The starting design was an antibody Fv set against a mostly helical face of CheY from Cyanophyceae.

Target: MANILVVDDSSLYLELARQALVDHGHQVELANNGQEALQSVANKKPDLILLDIVMPEMNGYDVLRSLKKSAENATIPVILCSTKGEDFDKYWGLKQGANAYLTKPYEPTELLLLVQEQLTAARNS

Starting design: VH: EVQLVESGGGLVQPGGSLRLSCAASGFIIRNYDINWVRQAPGKGLEWVSWIAAKSDVTYYADSVKGRFTISRDNAKNSLSLQMNSLRDEDTAVYYCARLVWGVTNPWDDVWGQGTTVTVSS VL: DIQMTQSPSSVSASVGDRVTITCRASQGIFDQVAWYQQKPGKAPKFLIYAASNLASGVPSRFSGSGSGTDFTLTISSLQPEDFATYYCLQTYYMSFTFGGGTKVEIK

Here is the predicted structure of the unmutated complex.
């Protein structure tokens, strides 16, 4: 039961994630680019962000770096999402301050497990 | 004091192999990302390779990919760079370095003094 | 790879001069630039991270600025110990890449 921001320039992945998260009792906001994502965070701080990396102009790393520069937003758990799933890509994302990494294509159950893990970790921190 | 010390440089013929070592003191090397950076005589700095903290995840510059292998020796608090199929353009001073990067942790850099590799027939 | 184009390649300056060195990235790299100082026969010395943050112990006459593709290192009043070669480094993504260097020489 959380407010989750999903950021992805793919309408298919936006809807896939929205459906899985809503079906499990979460409230979901959507953004289809990095600037919308930052505006959405400014309007209503989410409990967690699912953040696609590859997006035009302002990619997921730029969004993540912007969040981490703000003391108010730096503690929001971020799950990065990408088709790039090599060990380097996962390490790089975590080193940039993400809390978890989800490789596309993913199953809805994998998304839900990661979301639960990150929400639990944020409460217990 | 924190230090990195490189060793293993020398003269080698084209096509040969050489193994460099980088020993850490004052910190546990496994807990940090470590890079190799080289500098050819009279030239600028060139990043060569990297190994992630607490894992065997590695990355290589295109100029050395497939020829160089970076690895850790945790028992010796060190790492190494295996260099195979050496070329004239690999002639350089080789530094190991703990570099500052990312958004979460502004560490002080640590650089070794360098070890010289000369590839010459 | 992200290319870092550093200019000028050298500058002649006097003690007390203001010196400006630039780097241009071949793509947007946010603020992910570090600056290094290197003297002959020595390892590079870290000066600045994330475009504008001074490393511990670096004199306040050094400053960095820029974001996106264009970055600047400024020495507000050159001191004798500042004659060296300066490098930018992009740390946005692998492979990391250095600029070509700027040699600051005594006039």
């Amino acid at each position: 039961m959380a407010n989750i921001l999903v950021v992805d320039d793919s309408s298919l992945y936006l809807e896939l994630a929205r459906q899985a998260l809503v079906d499990h009792g979460h409230q979901v906001e959507l953004a289809n680019n990095g600037q919308e994502a930052l505006q959405s965070v400014a309007n209503k701080k989410p409990d967690l962000i699912l953040l696609d990396i590859v997006m035009p102009e302002m990619n997921g790393y730029d969004v993540l770096r912007s969040l981490k520069k703000s003391a108010e937003n730096a503690t929001i758990p971020v799950i990065l999402c990408s088709t790039k799933g090599e060990d380097f890509d996962k390490y790089w994302g975590l080193k940039q301050g993400a809390n978890a990494y989800l490789t596309k294509p993913y199953e809805p159950t994998e998304l839900l497990l990661l979301v639960q893990e990150q929400l639990t970790a944020a409460r217990n921190s | 004091e924190v230090q990195l010390v490189e060793s293993g440089g020398g003269l080698v013929q084209p096509g040969g192999s050489l193994r460099l070592s980088c020993a850490a003191s004052g910190f546990i090397i496994r807990n940090y990302d470590i890079n190799w950076v080289r500098q050819a005589p009279g030239k600028g700095l060139e990043w060569v390779s990297w190994i992630a903290a607490k894992s065997d995840v590695t990355y290589y510059a295109d100029s050395v990919k497939g020829r160089f292998t970076i690895s850790r020796d945790n028992a010796k608090n060190s790492l190494s760079l295996q260099m195979n199929s050496l070329r004239d353009e690999d002639t350089a001073v080789y530094y190991c370095a703990r570099l500052v990067w990312g958004v979460t942790n502004p560490w002080d850099d640590v650089w070794g003094q360098g070890t010289t590799v000369t590839v010459s027939s | 790879d992200i290319q870092m184009t550093q200019s000028p390649s050298s500058v002649s300056a006097s003690v007390g001069d203001r010196v400006t060195i630039t780097c241009r990235a071949s793509q947007g790299i946010f603020d992910q630039v570090a600056w290094y100082q290197q003297k002959p026969g020595k390892a590079p010395k870290f000066l600045i991270y994330a475009a504008s943050n001074l490393a511990s112990g670096v004199p306040s006459r050094f400053s960095g600025s820029g974001s996106g593709t264009d970055f600047t290192l400024t020495i507000s009043s050159l001191q004798p110990e500042d004659f060296a070669t300066y490098y930018c480094l992009q740390t946005y993504y692998m492979s990391f890449t250095f600029g070509g260097g700027t040699k600051v020489e005594i006039k």

Residues are numbered sequentially along each chain. The heavy loops gathered around target F88, Y91, W92 and K95. The light loops shared F88 and W92 and also reached a polar patch formed by target N59, D62, R65 and K69. All structures and binding changes here were computed, and none was measured.

The predicted effect of light F30S on binding was negative. The phenylalanine had rested against target R65 and K69, whereas serine only grazed K69. Those basic side chains have long hydrocarbon stems, which serine was probably too small to cover. The starting design remained the incumbent.

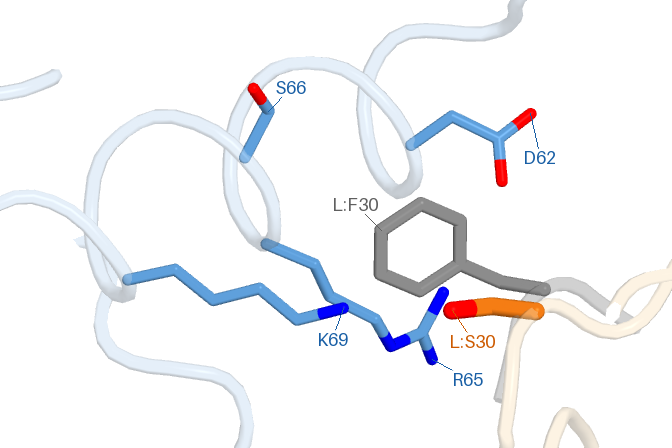
Light F30S is shown with the old side chain in gray, the new one in orange and target D62, R65, S66 and K69 in blue. Throughout, dashed lines are the polar contacts of just the one model drawn; the discussion ignores those that don't recur across predictions.

Heavy D33S/light F30T was modelled as a greatly impaired binder. It removed heavy D33's hydrogen bond to target Y91 and salt bridge to K95, along with the light F30 ring. The variant could not be placed reliably on the target, and neither substitution could be blamed alone.

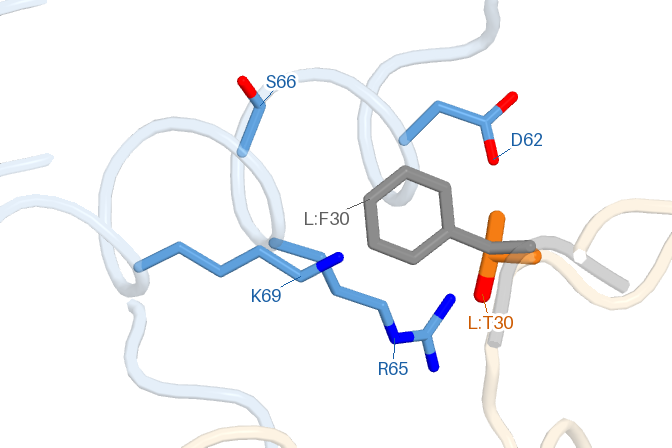
Light F30T is shown with target D62, R65, S66 and K69.

Heavy V57W left the predicted hold looser than the incumbent's. Valine had touched both target D87 and F88, but tryptophan kept only D87, suggesting that its broad ring fitted this spot poorly.

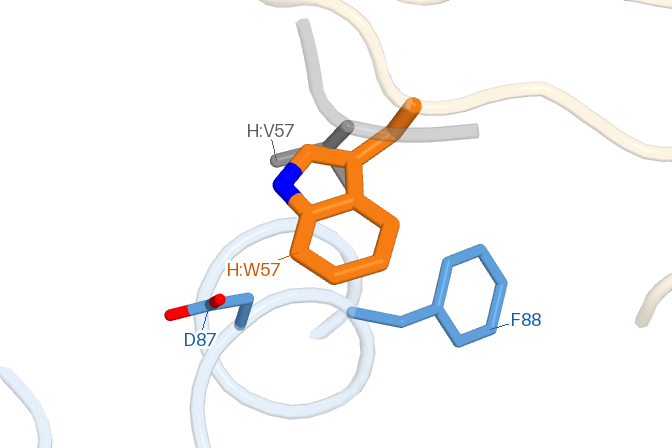
Heavy V57W appears beside target D87 and F88.

With light Y93D, the computed binding strength grew, and this variant became the incumbent. Tyrosine had lain against target F88 and W92, while aspartate merely brushed W92. These diminished contacts did not explain the gain.

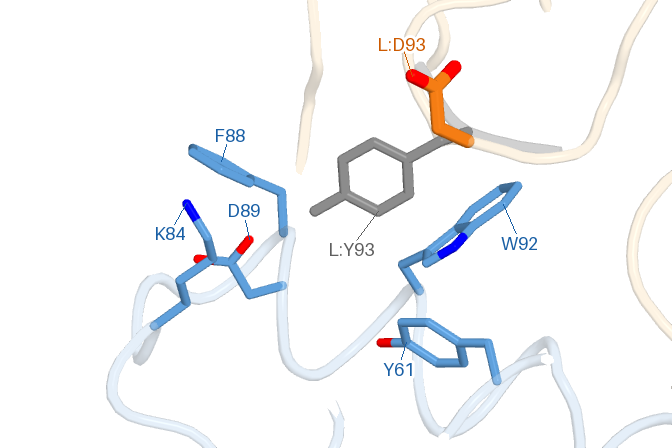
Light Y93D is shown with target Y61, K84, F88, D89 and W92.

Heavy V57Q was predicted to bind far more loosely than the new incumbent. Like tryptophan, glutamine retained target D87 and lost F88. A flexible, polar side chain was probably a poor replacement for a branched hydrocarbon beside that ring.

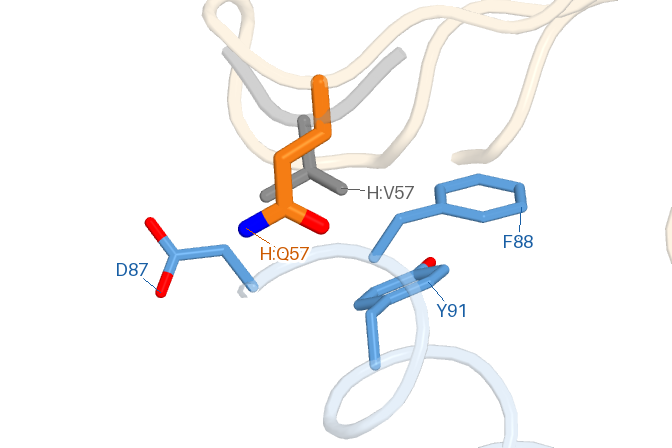
Heavy V57Q appears with target D87, F88 and Y91.

The modelled effect of heavy A52W was strongly negative. Alanine had sat against target Y91, and tryptophan extended to W92 and K95 as well. Heavy V103 gained target R65, but heavy W50 traded target Y91 for W92, heavy D33 lost its packing against Y91, and heavy V57 lost target D87. The added bulk seemed to disturb its neighbours' fit.

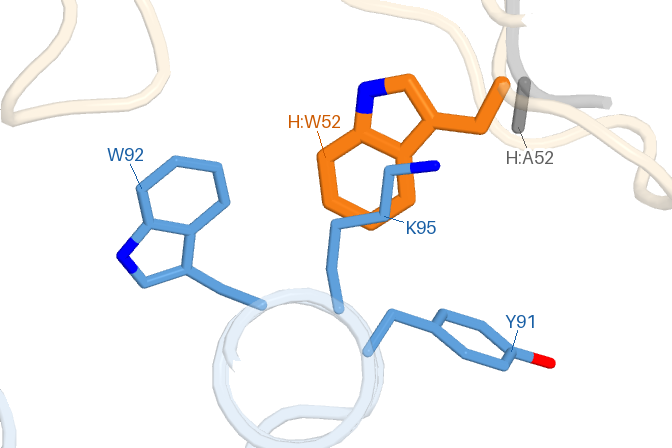
Heavy A52W is shown with target Y91, W92 and K95, the old binder laid onto the new pose.

Heavy N105S/light Y92W gave a much impaired binder in the prediction. Light Y92 had hydrogen-bonded to target N59 and D62 and made a backbone hydrogen bond with R65. Tryptophan gave these up, lying against target Y61 and R65 with a backbone hydrogen bond to target W92. Meanwhile, R65 gained a salt bridge to light D31 and lost light Q32. Heavy S105 shed only a faint contact with target K95, so the missing tyrosine hydroxyl was a plausible, unproven cause.

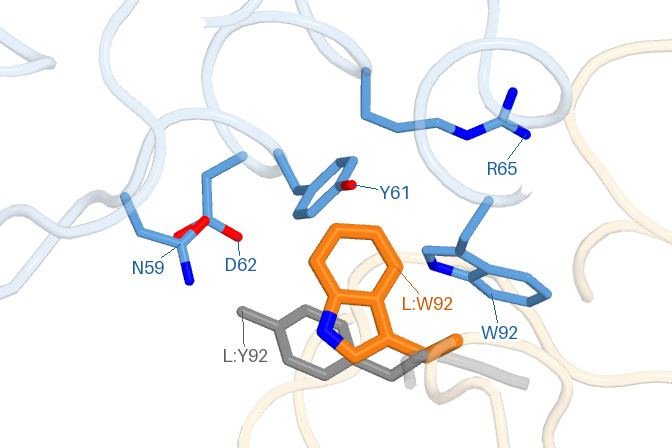
Light Y92W appears among target N59, Y61, D62, R65 and W92.

Light Y92R left the expected hold far looser. Arginine kept a hydrogen bond to target N59 and formed a salt bridge with D62, while light F30 gained target S66. However, both the packing and the backbone hydrogen bond with target R65 disappeared. Pairing charges apparently could not replace the tyrosine's fit, and the positive R65 may have repelled the new arginine.

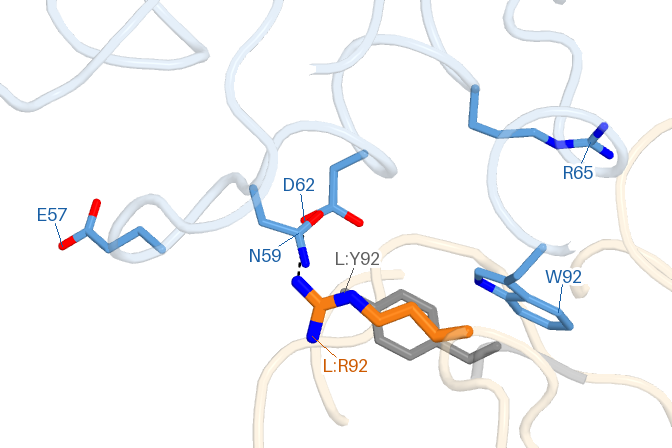
Light Y92R is shown with target E57, N59, D62, R65 and W92.

With heavy V57I, predicted binding strength stayed about level, and the incumbent stood. Isoleucine preserved contact with target D87 and F88 and added Y91. Of the replacements tried here, it alone kept F88, which suggested that a branched aliphatic side chain suited this position.

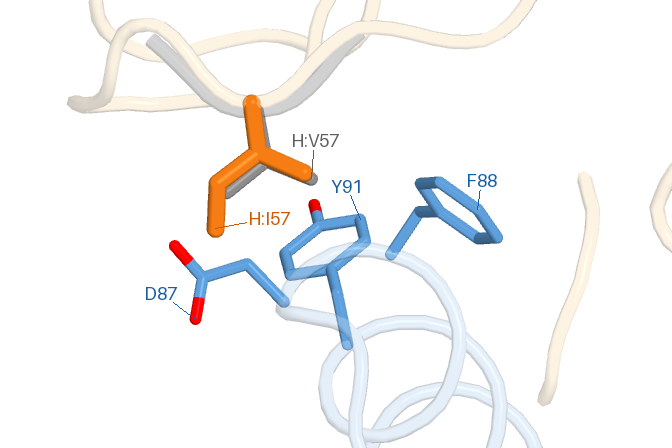
Heavy V57I appears beside target D87, F88 and Y91.

Heavy N105Q was expected to bind much like the incumbent and was not kept. Asparagine had scarcely reached target K95, and glutamine made no lasting contact, so little seemed to be at stake in exchanging these amides.

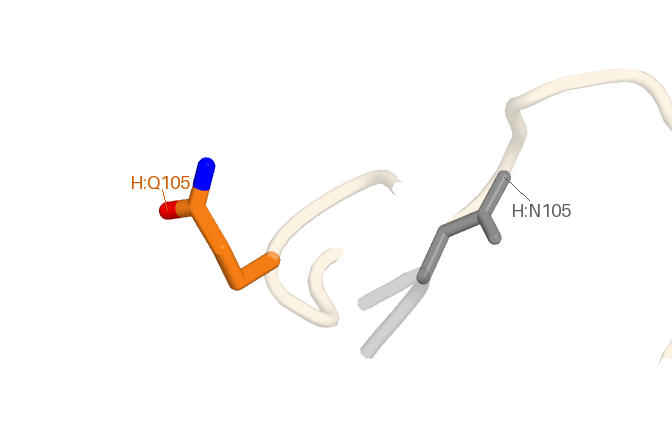
Heavy N105Q is shown with the old binder laid onto the new pose and no target residue close enough to draw.

The computed effect of heavy N105G/light F30M was positive, and both substitutions were carried forward. Methionine kept target R65 and exchanged K69 for D62; unlike serine, it offered a long, nonpolar side chain that could plausibly follow the arginine's stem. Glycine made no stable target contact, though it may have relaxed its loop, and heavy A53 lost its backbone hydrogen bond to target Y91. Neither substitution was tested alone, so the credit could not be divided.

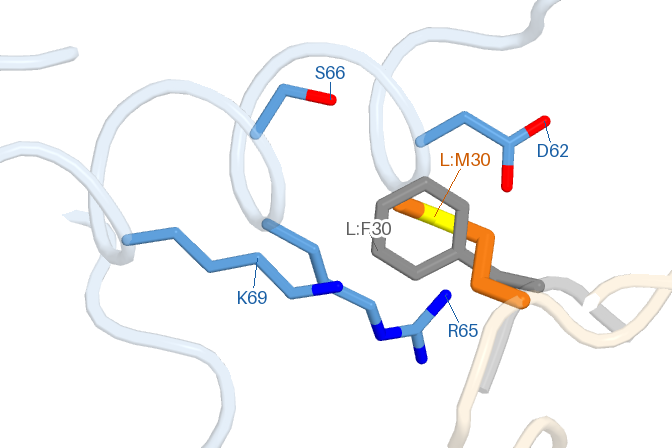
Light F30M is shown with target D62, R65, S66 and K69.

Light D31W/F96L was modelled as a roughly equivalent binder, leaving the incumbent in place. Tryptophan replaced the salt bridge to target K69 with packing along R65 and K69, while leucine lost the phenylalanine's contact with target W92. Heavy A53 regained its bond to target Y91. Gains and losses may have cancelled, or both substitutions may have mattered little.

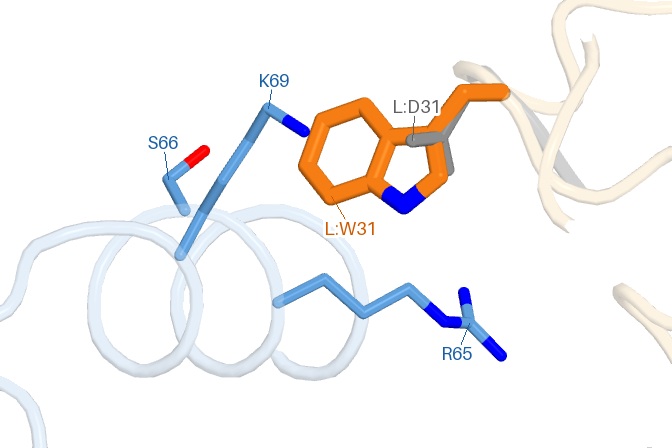
Light D31W appears beside target R65, S66 and K69.

Heavy V103W/light M94V left the predicted hold much looser. In the incumbent, heavy V103 touched target Q96 and shared a backbone-to-backbone hydrogen bond with K95. Tryptophan spread across target R65, K68, Q96 and G97 but lost that bond. The shorter light V94 kept target W92 and lost F88, as heavy W50 also lost F88 and light Y92 stopped packing against target D62. Uncovering F88 may have been costly, though either substitution could have been responsible.

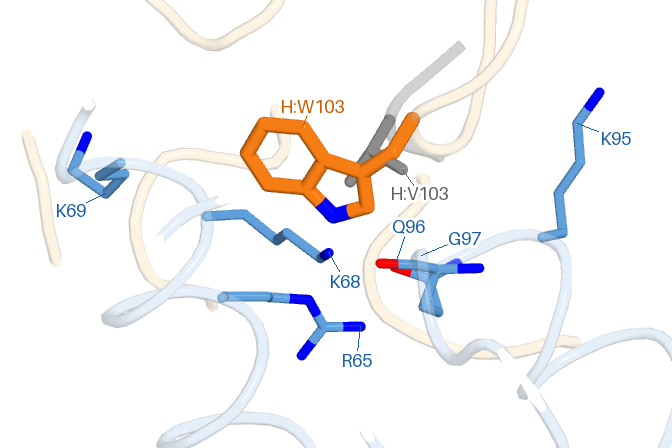
Heavy V103W is shown with target R65, K68, K69, K95, Q96 and G97.

With heavy S55I/D108Y, modelled binding strength grew, and the pair joined the incumbent. Isoleucine settled against target Y91, where serine had made no lasting contact; heavy position 108 had none before or after. Heavy P106 gained target W92, heavy W50 shifted from Y91 to W92, and heavy A53 recovered its bond to Y91. Target K95 lost its salt bridge to heavy D33 and its backbone bond to heavy V103. Better cover of the aromatic rings plausibly outweighed those losses, but the two substitutions were never separated.

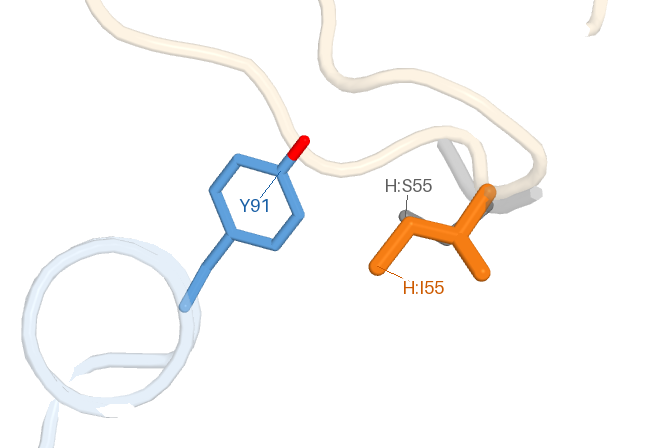
Heavy S55I appears beside target Y91.

The best design overall thus carried heavy S55I/N105G/D108Y and light F30M/Y93D. It was predicted to bind far better than the start, with a confidently modelled interface.

Final design: VH: EVQLVESGGGLVQPGGSLRLSCAASGFIIRNYDINWVRQAPGKGLEWVSWIAAKIDVTYYADSVKGRFTISRDNAKNSLSLQMNSLRDEDTAVYYCARLVWGVTGPWYDVWGQGTTVTVSS VL: DIQMTQSPSSVSASVGDRVTITCRASQGIMDQVAWYQQKPGKAPKFLIYAASNLASGVPSRFSGSGSGTDFTLTISSLQPEDFATYYCLQTYDMSFTFGGGTKVEIK

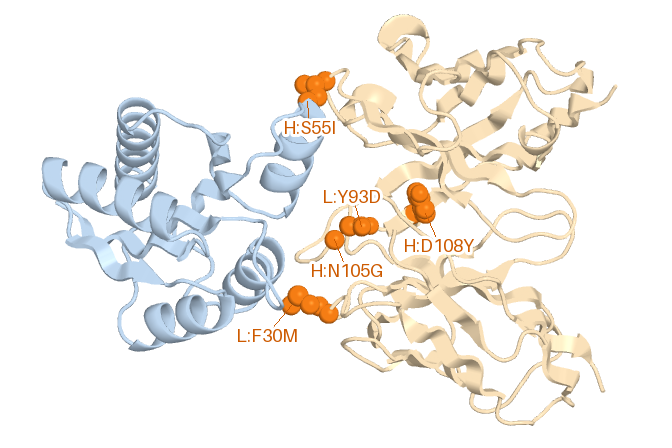
The final complex is shown with the target in pale blue, the binder in pale orange and the side chains that differ from the start as orange spheres.

Taken together, the predictions favored close-fitting, nonpolar cover of target F88, Y91 and W92, supplied by heavy W50, A52, I55, V57, Y59, W101 and P106 and light M94 and F96. Heavy position 52 did better small, and heavy 57 with valine or isoleucine, while heavy D33 provided a hydrogen bond to target Y91. Light 93 preferred aspartate to tyrosine despite touching less.

At the polar patch, the predictions favored tyrosine at light 92, which bonded to target N59 and D62 while lying against R65, and a sizeable nonpolar side chain at light 30. They argued against small polar residues at light 30, replacing light Y92, glutamine at heavy 57, and tryptophan at heavy 52 or 57. Reaching more of the target was no guarantee of tighter predicted binding.